# Designing a minibinder against a BrnT family toxin

A protein surface that mixes charged and greasy side chains poses an awkward chemical problem. A binder has to cover the nonpolar parts while finding partners for any polar groups it takes away from water. Here an 81-residue minibinder faced that problem on a BrnT family toxin from Actinomycetes.

Target sequence: MYYDEGVGYRPIQWTERSEEHIARHGVTPEEVEEVVFSRPQWEALGRDDSTLVYGTTDAGRYLLVVLADSVAESEAWYVATARDMTQRERKLFVQKAR

Starting binder: MSKREVYRRLRELEREYGVEGFDDFFEVDSENPIPIDREQMAELYLILRYVERNRASKEEFIRLRRSFREYVLERWYEAEQ

Predicted starting complex, target first:
Amino acid sequence: MYYDEGVGYRPIQWTERSEEHIARHGVTPEEVEEVVFSRPQWEALGRDDSTLVYGTTDAGRYLLVVLADSVAESEAWYVATARDMTQRERKLFVQKAR
Amino acid sequence: MSKREVYRRLRELEREYGVEGFDDFFEVDSENPIPIDREQMAELYLILRYVERNRASKEEFIRLRRSFREYVLERWYEAEQ
Repeated sequence: MYYDEGVGYRPIQWTERSEEHIARHGVTPEEVEEVVFSRPQWEALGRDDSTLVYGTTDAGRYLLVVLADSVAESEAWYVATARDMTQRERKLFVQKAR
Repeated sequence: MSKREVYRRLRELEREYGVEGFDDFFEVDSENPIPIDREQMAELYLILRYVERNRASKEEFIRLRRSFREYVLERWYEAEQ
């Protein structure tokens, strides 16, 4: 019997725009992928059905990644933004992450 | 039940009652979202189910939606402490 845990694997559809946007926060595509595809993480709902992924990079950096469904590619994520967590977000992340 | 399904049902009820704009209650700006976690989504689902099953008035729907928003915000601001 086939069984698909969580949201399953969805590739991230990177664009020049999304890479440039996260670079303003000093975040690389590699760091985003580390957060999105690794555990522990805390997933929540945001505005307009956005998916919020709170997690840590391999280097231990605490990030929020905001995802939307890609318009260009079926079954892919588009990164709306990614940045360091605030203090409030980090406190909740520690309590909620799995 | 998915977070998308819960939000879709909320949007449908808002249209039926003629009250849209629920999102304005949850976010300060697009860079600083206020998250709704799985437990809170389950509570929202129960509220929506109650509204549908009991054919709640427009005023009751608005009050329940506001109470839910206050619940989410209270938890969020407590985390700052």

All structures and outcomes here were computed rather than measured, and real binding may differ. The starting binder had no reliable placement on the target. In each round, a script made substitutions in the working design, meaning the best one so far.

## The binder's first helix and central loop

With R11N/P35F/E80D, in round 1, the predicted association seemed to deteriorate. The substitutions fell in helix 1, the central loop and the tail. Neither version settled on the target, so no contacts could explain the difference, and the starting binder stayed.

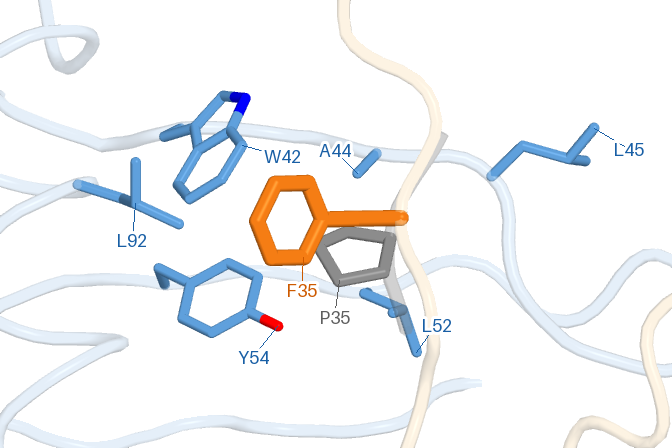
P35F near target W42, Y54 and L92, with the old side chain gray, the new one orange and target residues blue. In every panel, a dashed line is a polar contact in that particular model; the discussion ignores those that don't recur across predictions.

In round 2, the binder carrying K3M/E27Y was computed to bind better than the start, and it became the working design. A defined complex appeared, with M3 in helix 1 resting against target strand residues E43 and A44. Y27, in the loop, found no consistent partner. Methionine is plausibly easier to bury than lysine, but the credit could not be divided.

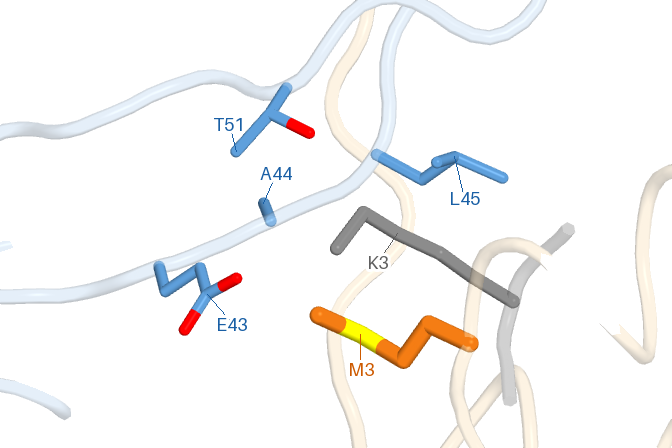
K3M beside target E43, A44 and L45.

Round 3 set R4Y/Y7G/F26I against the working design, and the variant was predicted to bind more weakly. In helix 1, R4 had formed salt bridges with target D49 and D69. Tyrosine lay against target L45, D49 and T51 and hydrogen-bonded to T51, but offered no charge. G7 gave up the old ring's packing on target L45, D48 and D49, while position 26 only grazed target R47 either way. The helix 1 losses seemed the likelier cause.

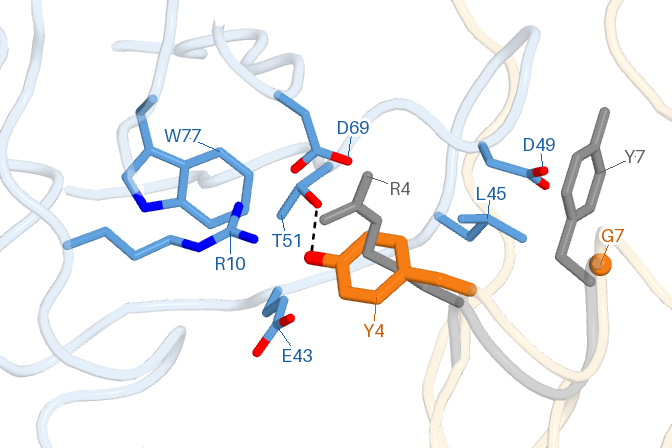
R4Y and Y7G near target L45, D49, T51 and D69.

Were the binder to take on Y7L/E31P/R75K, round 4 predicted, the result would be a large loss of binding. No dependable complex remained. Y7 had hydrogen-bonded to the backbone of target D48, loop residue E31 to target H21, H25 and T81, and R75 in helix 4 had leaned on target L92. Leucine and proline side chains cannot hydrogen-bond, though any of the substitutions could have contributed.

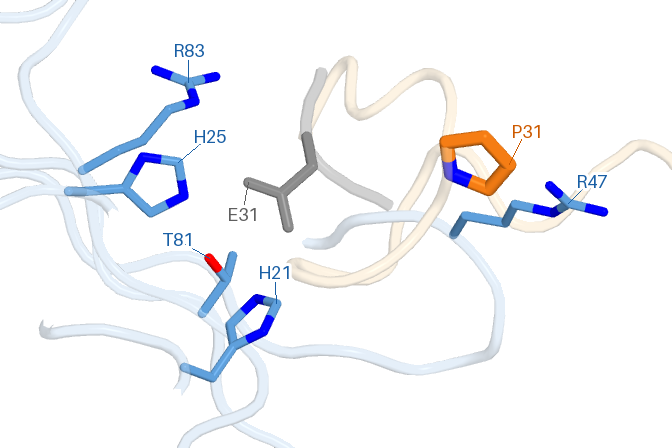
E31P laid onto the earlier design's pose, near target H21, H25, T81 and R83.

## The loop facing target R47 and L52

In the M3Y/N32D/P33Y variant of round 5, modelled recognition of the target was better, and these substitutions were carried forward. P33 had touched target L52 and L64, and Y33 extended that coverage to R47 and V66. The backbone of D32 hydrogen-bonded to target R47, while Y3 made no lasting contact. Elsewhere, binder D37 gained a hydrogen bond to target W42 and E31 lost its hold on T81. An aromatic ring suits a patch of aliphatic side chains edged by arginine, making Y33 an attractive but unproven explanation.

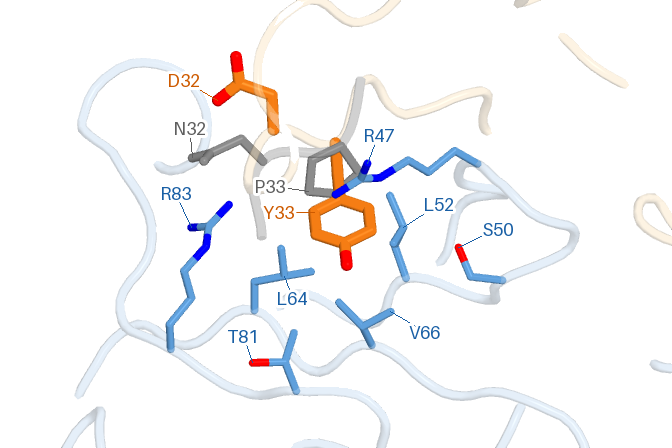
P33Y and N32D near target R47, L52, L64 and V66.

Round 6 tried E5G/D23E/Y33G, which lowered predicted affinity sharply. The binder no longer docked convincingly. E5 had had no regular partner and D23 had only brushed target R47, so losing the Y33 ring was the obvious suspect, although glycine could also have loosened helix 1.

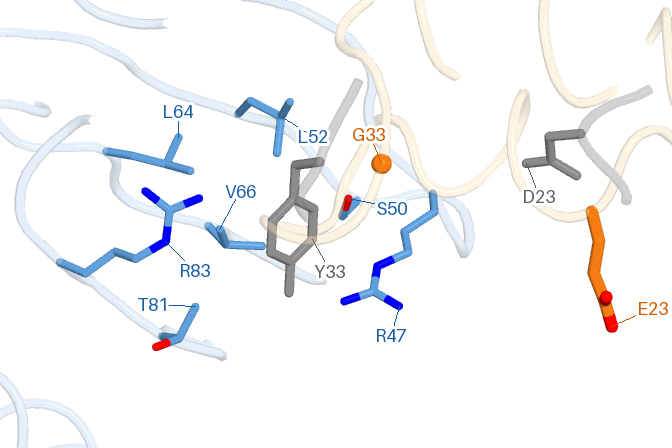
Y33G and D23E laid onto the earlier design's pose, near target R47, L52 and V66.

With Y33R/I36V, in round 7, the modelled association deteriorated badly. Again there was no reliable placement. Arginine would bring positive charge to a greasy patch beside target R47, a poor match on both grounds. Loop residue I36 had paired with target L45 through its backbone, which valine should also be able to do, so suspicion fell mainly on position 33.

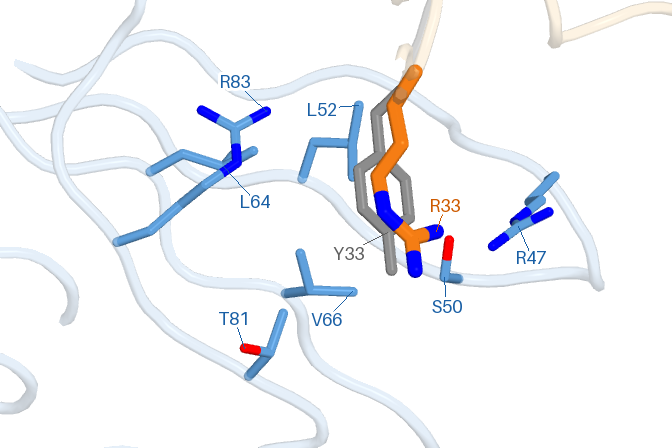
Y33R near target R47, L52, L64 and V66.

## The interface rim and the binder's helices

Computationally, the R4I/D29N/E80Y binder of round 8 bound far less well than the working design. Its position became uncertain. Isoleucine could not replace the salt bridges of R4, and tyrosine removed the acid that had rested against target R88. D29 had had no steady contact. Either of the other changes might have been enough.

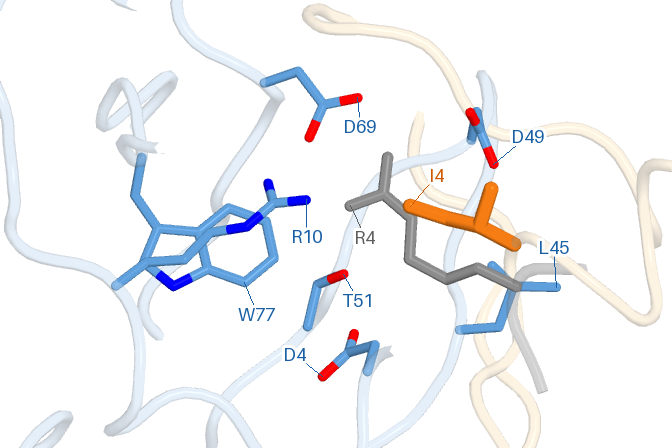
R4I laid onto the earlier design's pose, near target D49 and D69.

Round 9 compared G21L with the working design, and the two were predicted to bind about equally. This loop position stayed clear of the target. Binder R38 gained a salt bridge to target D4 while binder R4 lost its bonds to D49, perhaps an even trade. The substitution was not kept.

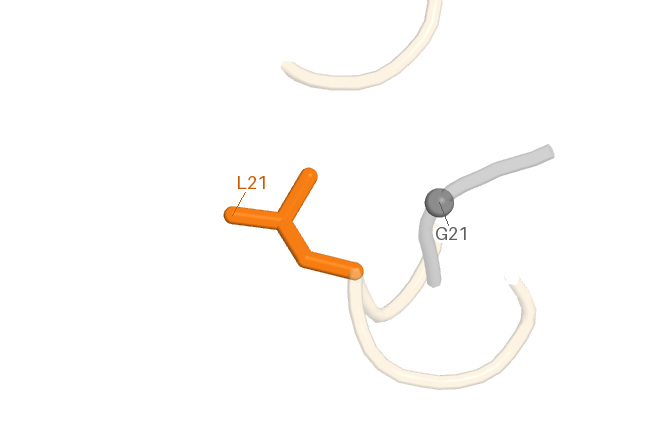
G21L, with the old binder laid onto the new pose and no target residue close enough to draw.

Adopting L46E/R65I, in round 10, would bring essentially no change in expected binding. Neither position, in helices 3 and 4 respectively, engaged the target. Binder Y7 regained packing on target D49 and the E80 backbone bonded to target K91, but D37 lost its hydrogen bond to target W42. The working design stayed as it was.

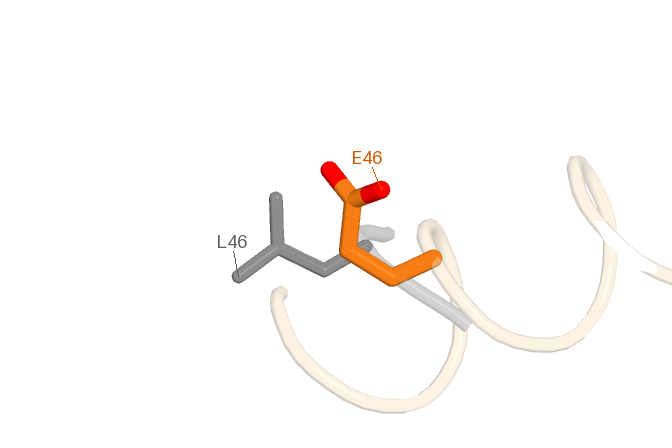
L46E, with no target residue close enough to draw.

In the D37N/Q81E variant of round 11, predicted recognition was much poorer. No stable placement was found. Loop residue D37 had packed against and hydrogen-bonded to target W42, whereas terminal Q81 had merely skimmed target K91. Neutral asparagine may be a weaker acceptor for the tryptophan NH, but its effect was not isolated.

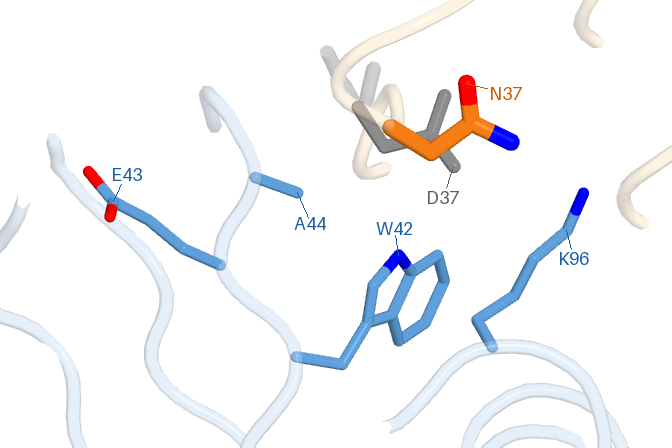
D37N laid onto the earlier design's pose, near target W42 and K96.

F22E, in round 12, left computed affinity about where it was. Neither side chain at this helix 2 position held the target. Nearby binder F26 settled against target L45, G46 and R47 without any clear benefit, and the variant was set aside.

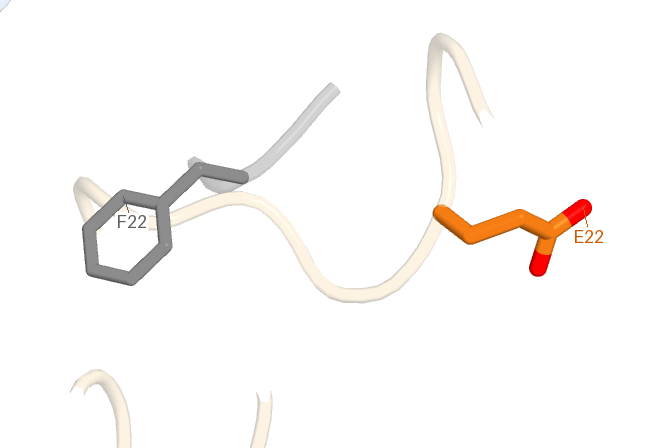
F22E, with the old binder laid onto the new pose and no target residue close enough to draw.

## Contacts along the target's strands and helix

With I36Q/Y77V, in round 13, the predicted association fell away steeply. The complex lost its definition. I36 had supplied the backbone pairing with target L45, and Y77 in helix 4 had only just reached target R88. Glutamine may support that stretch of loop less well than a branched hydrophobe, but the contacts alone did not explain so large a loss.

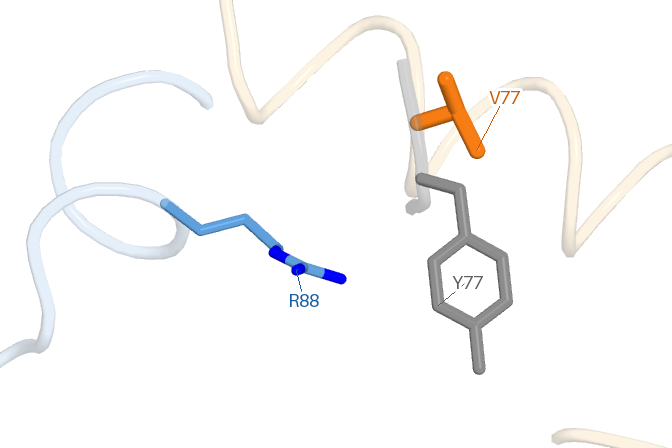
Y77V laid onto the earlier design's pose, near target R88.

The round 14 binder, carrying Y3L/D32G/Y33P, compared very unfavorably with the working design in predicted binding. It found no secure position. Proline removed the ring that covered target R47, L52, L64 and V66, and glycine may have loosened the backbone that bonded to R47. Binder Y3 had had no steady partner. Since P33 had allowed a complex earlier, proline alone was probably not the whole story.

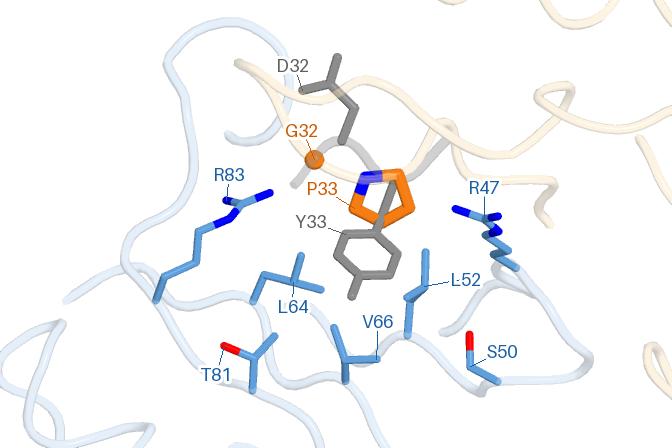
Y33P and D32G near target R47, L52, L64 and V66.

Round 15 set E80Q alone against the working design, and the variant was predicted to bind far more weakly. No trustworthy complex survived. Glutamine is nearly the same shape as the glutamate that had lain against target R88, so the charge probably mattered beside this basic helix. No salt bridge had been seen there, however, and the size of the effect was hard to explain.

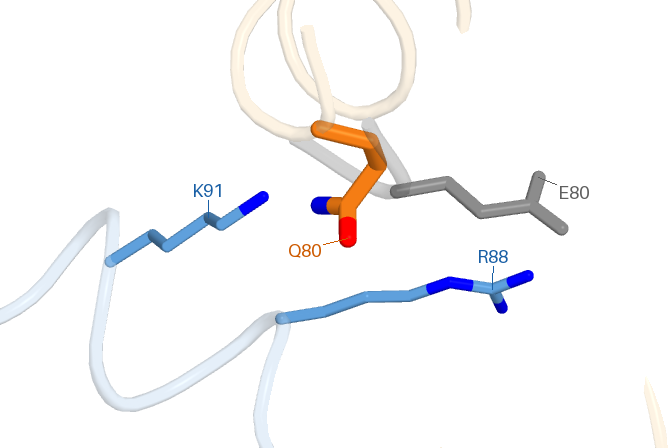
E80Q near target R88 and K91.

Were the binder to take on R4D, as in round 16, a large loss of binding would be expected. The complex remained defined, but the salt bridges to target D49 and D69 vanished, and the new aspartate sat close to the like charge of D69. Binder R8 also lost its bridge to D49. Together with the tyrosine and isoleucine variants, this argued that the acidic patch favors a positive partner.

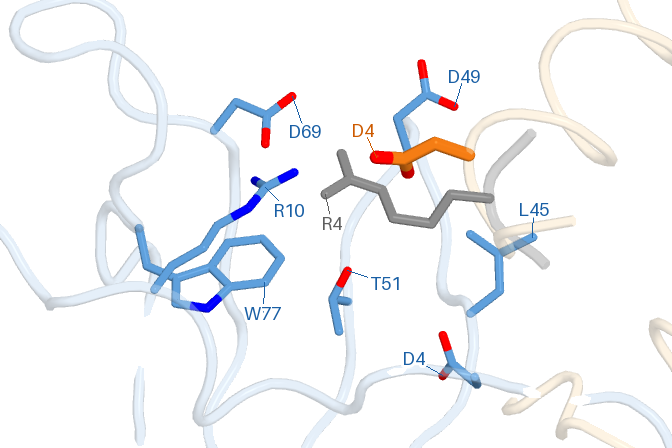
R4D near target R10, D49 and D69.

## Helices 3 and 4 and the pairing with target L45

In the L46E variant of round 17, modelled recognition was better, and it became the working design. E46 itself made no steady target contact. Instead, binder M1 paired its backbone with target Y3, binder Y3 packed on target D4, and binder D23 bonded to the backbone of target D48. The benefit was presumably indirect, and the contacts did not show why it had been absent alongside R65I.

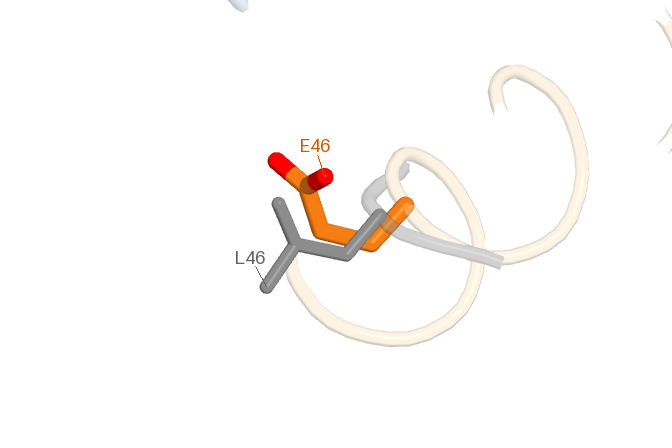
L46E, with no target residue near enough to be shown.

I36V/R75E, in round 18, cut predicted affinity severely. V36 kept the backbone pairing with target L45. R75 had stretched across target W42, L92 and K96, whereas glutamate scarcely reached K96. Binder D37 gained a salt bridge to K96 as E39 lost one, and binder D23 and Y27 lost hydrogen bonds to the target's backbone. Arginine's packing apparently outweighed the cost of sitting near a lysine.

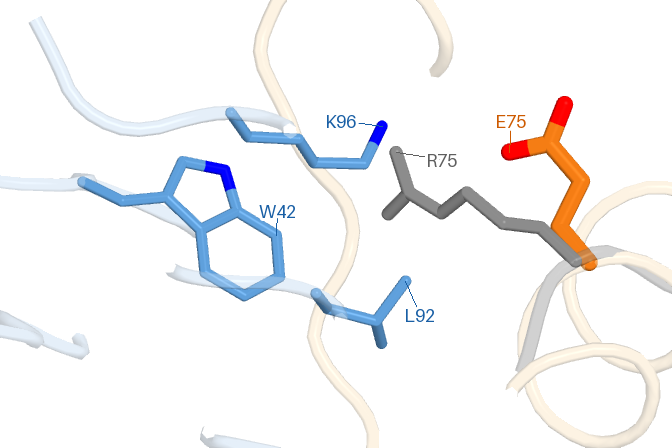
R75E near target W42, L92 and K96.

With F22E/I36V/L64R, in round 19, the predicted association seemed to hold, and the working design was retained. V36 still paired with target L45, and positions 22 and 64 stayed off the target. Binder F26 gained packing on target L45, G46 and R47, while binder Y3 left E43 and A44 and D23 lost its bond to D48. This tolerance of valine pointed to Y33R and R75E as the likelier causes of the losses in rounds 7 and 18.

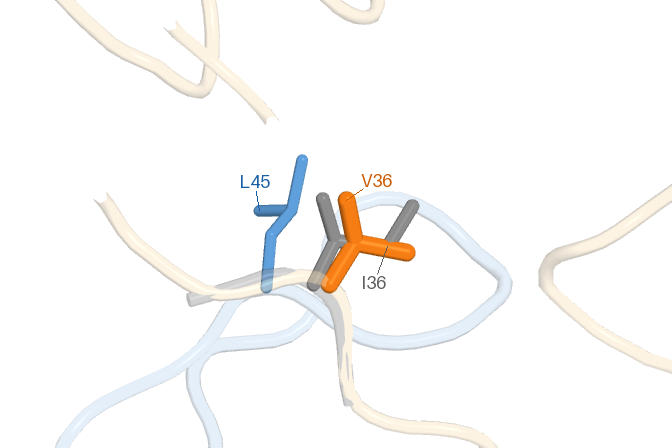
I36V beside target L45.

## What this target wants from a binder

The best design was that of round 17, carrying K3Y/E27Y/N32D/P33Y/L46E relative to the start. It was predicted to bind far better, with a confidently modelled interface.

Final binder: MSYREVYRRLRELEREYGVEGFDDFFYVDSEDYIPIDREQMAELYEILRYVERNRASKEEFIRLRRSFREYVLERWYEAEQ

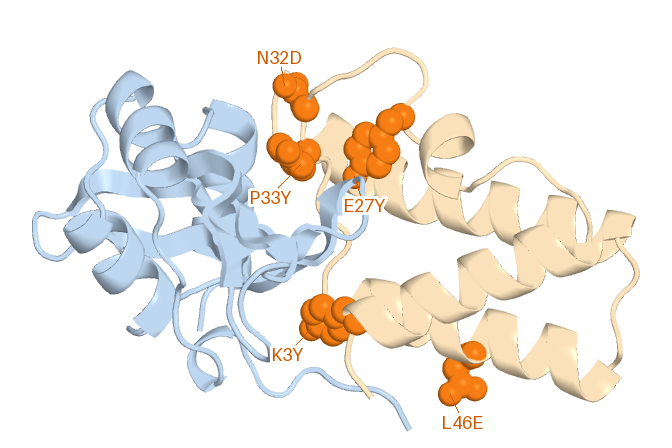
The final complex, with the target pale blue, the binder pale orange and side chains that differ from the start as orange spheres.

The predictions favor positive charge facing target D49 and D69, supplied by binder R4 and R8, with Y7 covering target L45. In the central loop they favor an aromatic ring at position 33 against target R47, L52 and V66, a branched hydrophobe at 36 whose backbone pairs with L45, and aspartate at 37 beside W42. The evidence for these loop preferences came from combined substitutions.

Along the target's helix, they favor long or broad side chains, with binder R75, W76 and A79 together covering L92 and its surroundings. They also favor glutamate at 80, although it made no steady contact in the final complex. At the edges, the binder's first residues paired with the target's N-terminal backbone, and glutamate at 46 helped from outside the interface.

The clearest things to avoid, each tested alone, were an acid at position 4 and a neutral amide at 80. The predictions also discouraged shrinking or charging position 33, and replacing R75 with an acid merely because a target lysine lay nearby.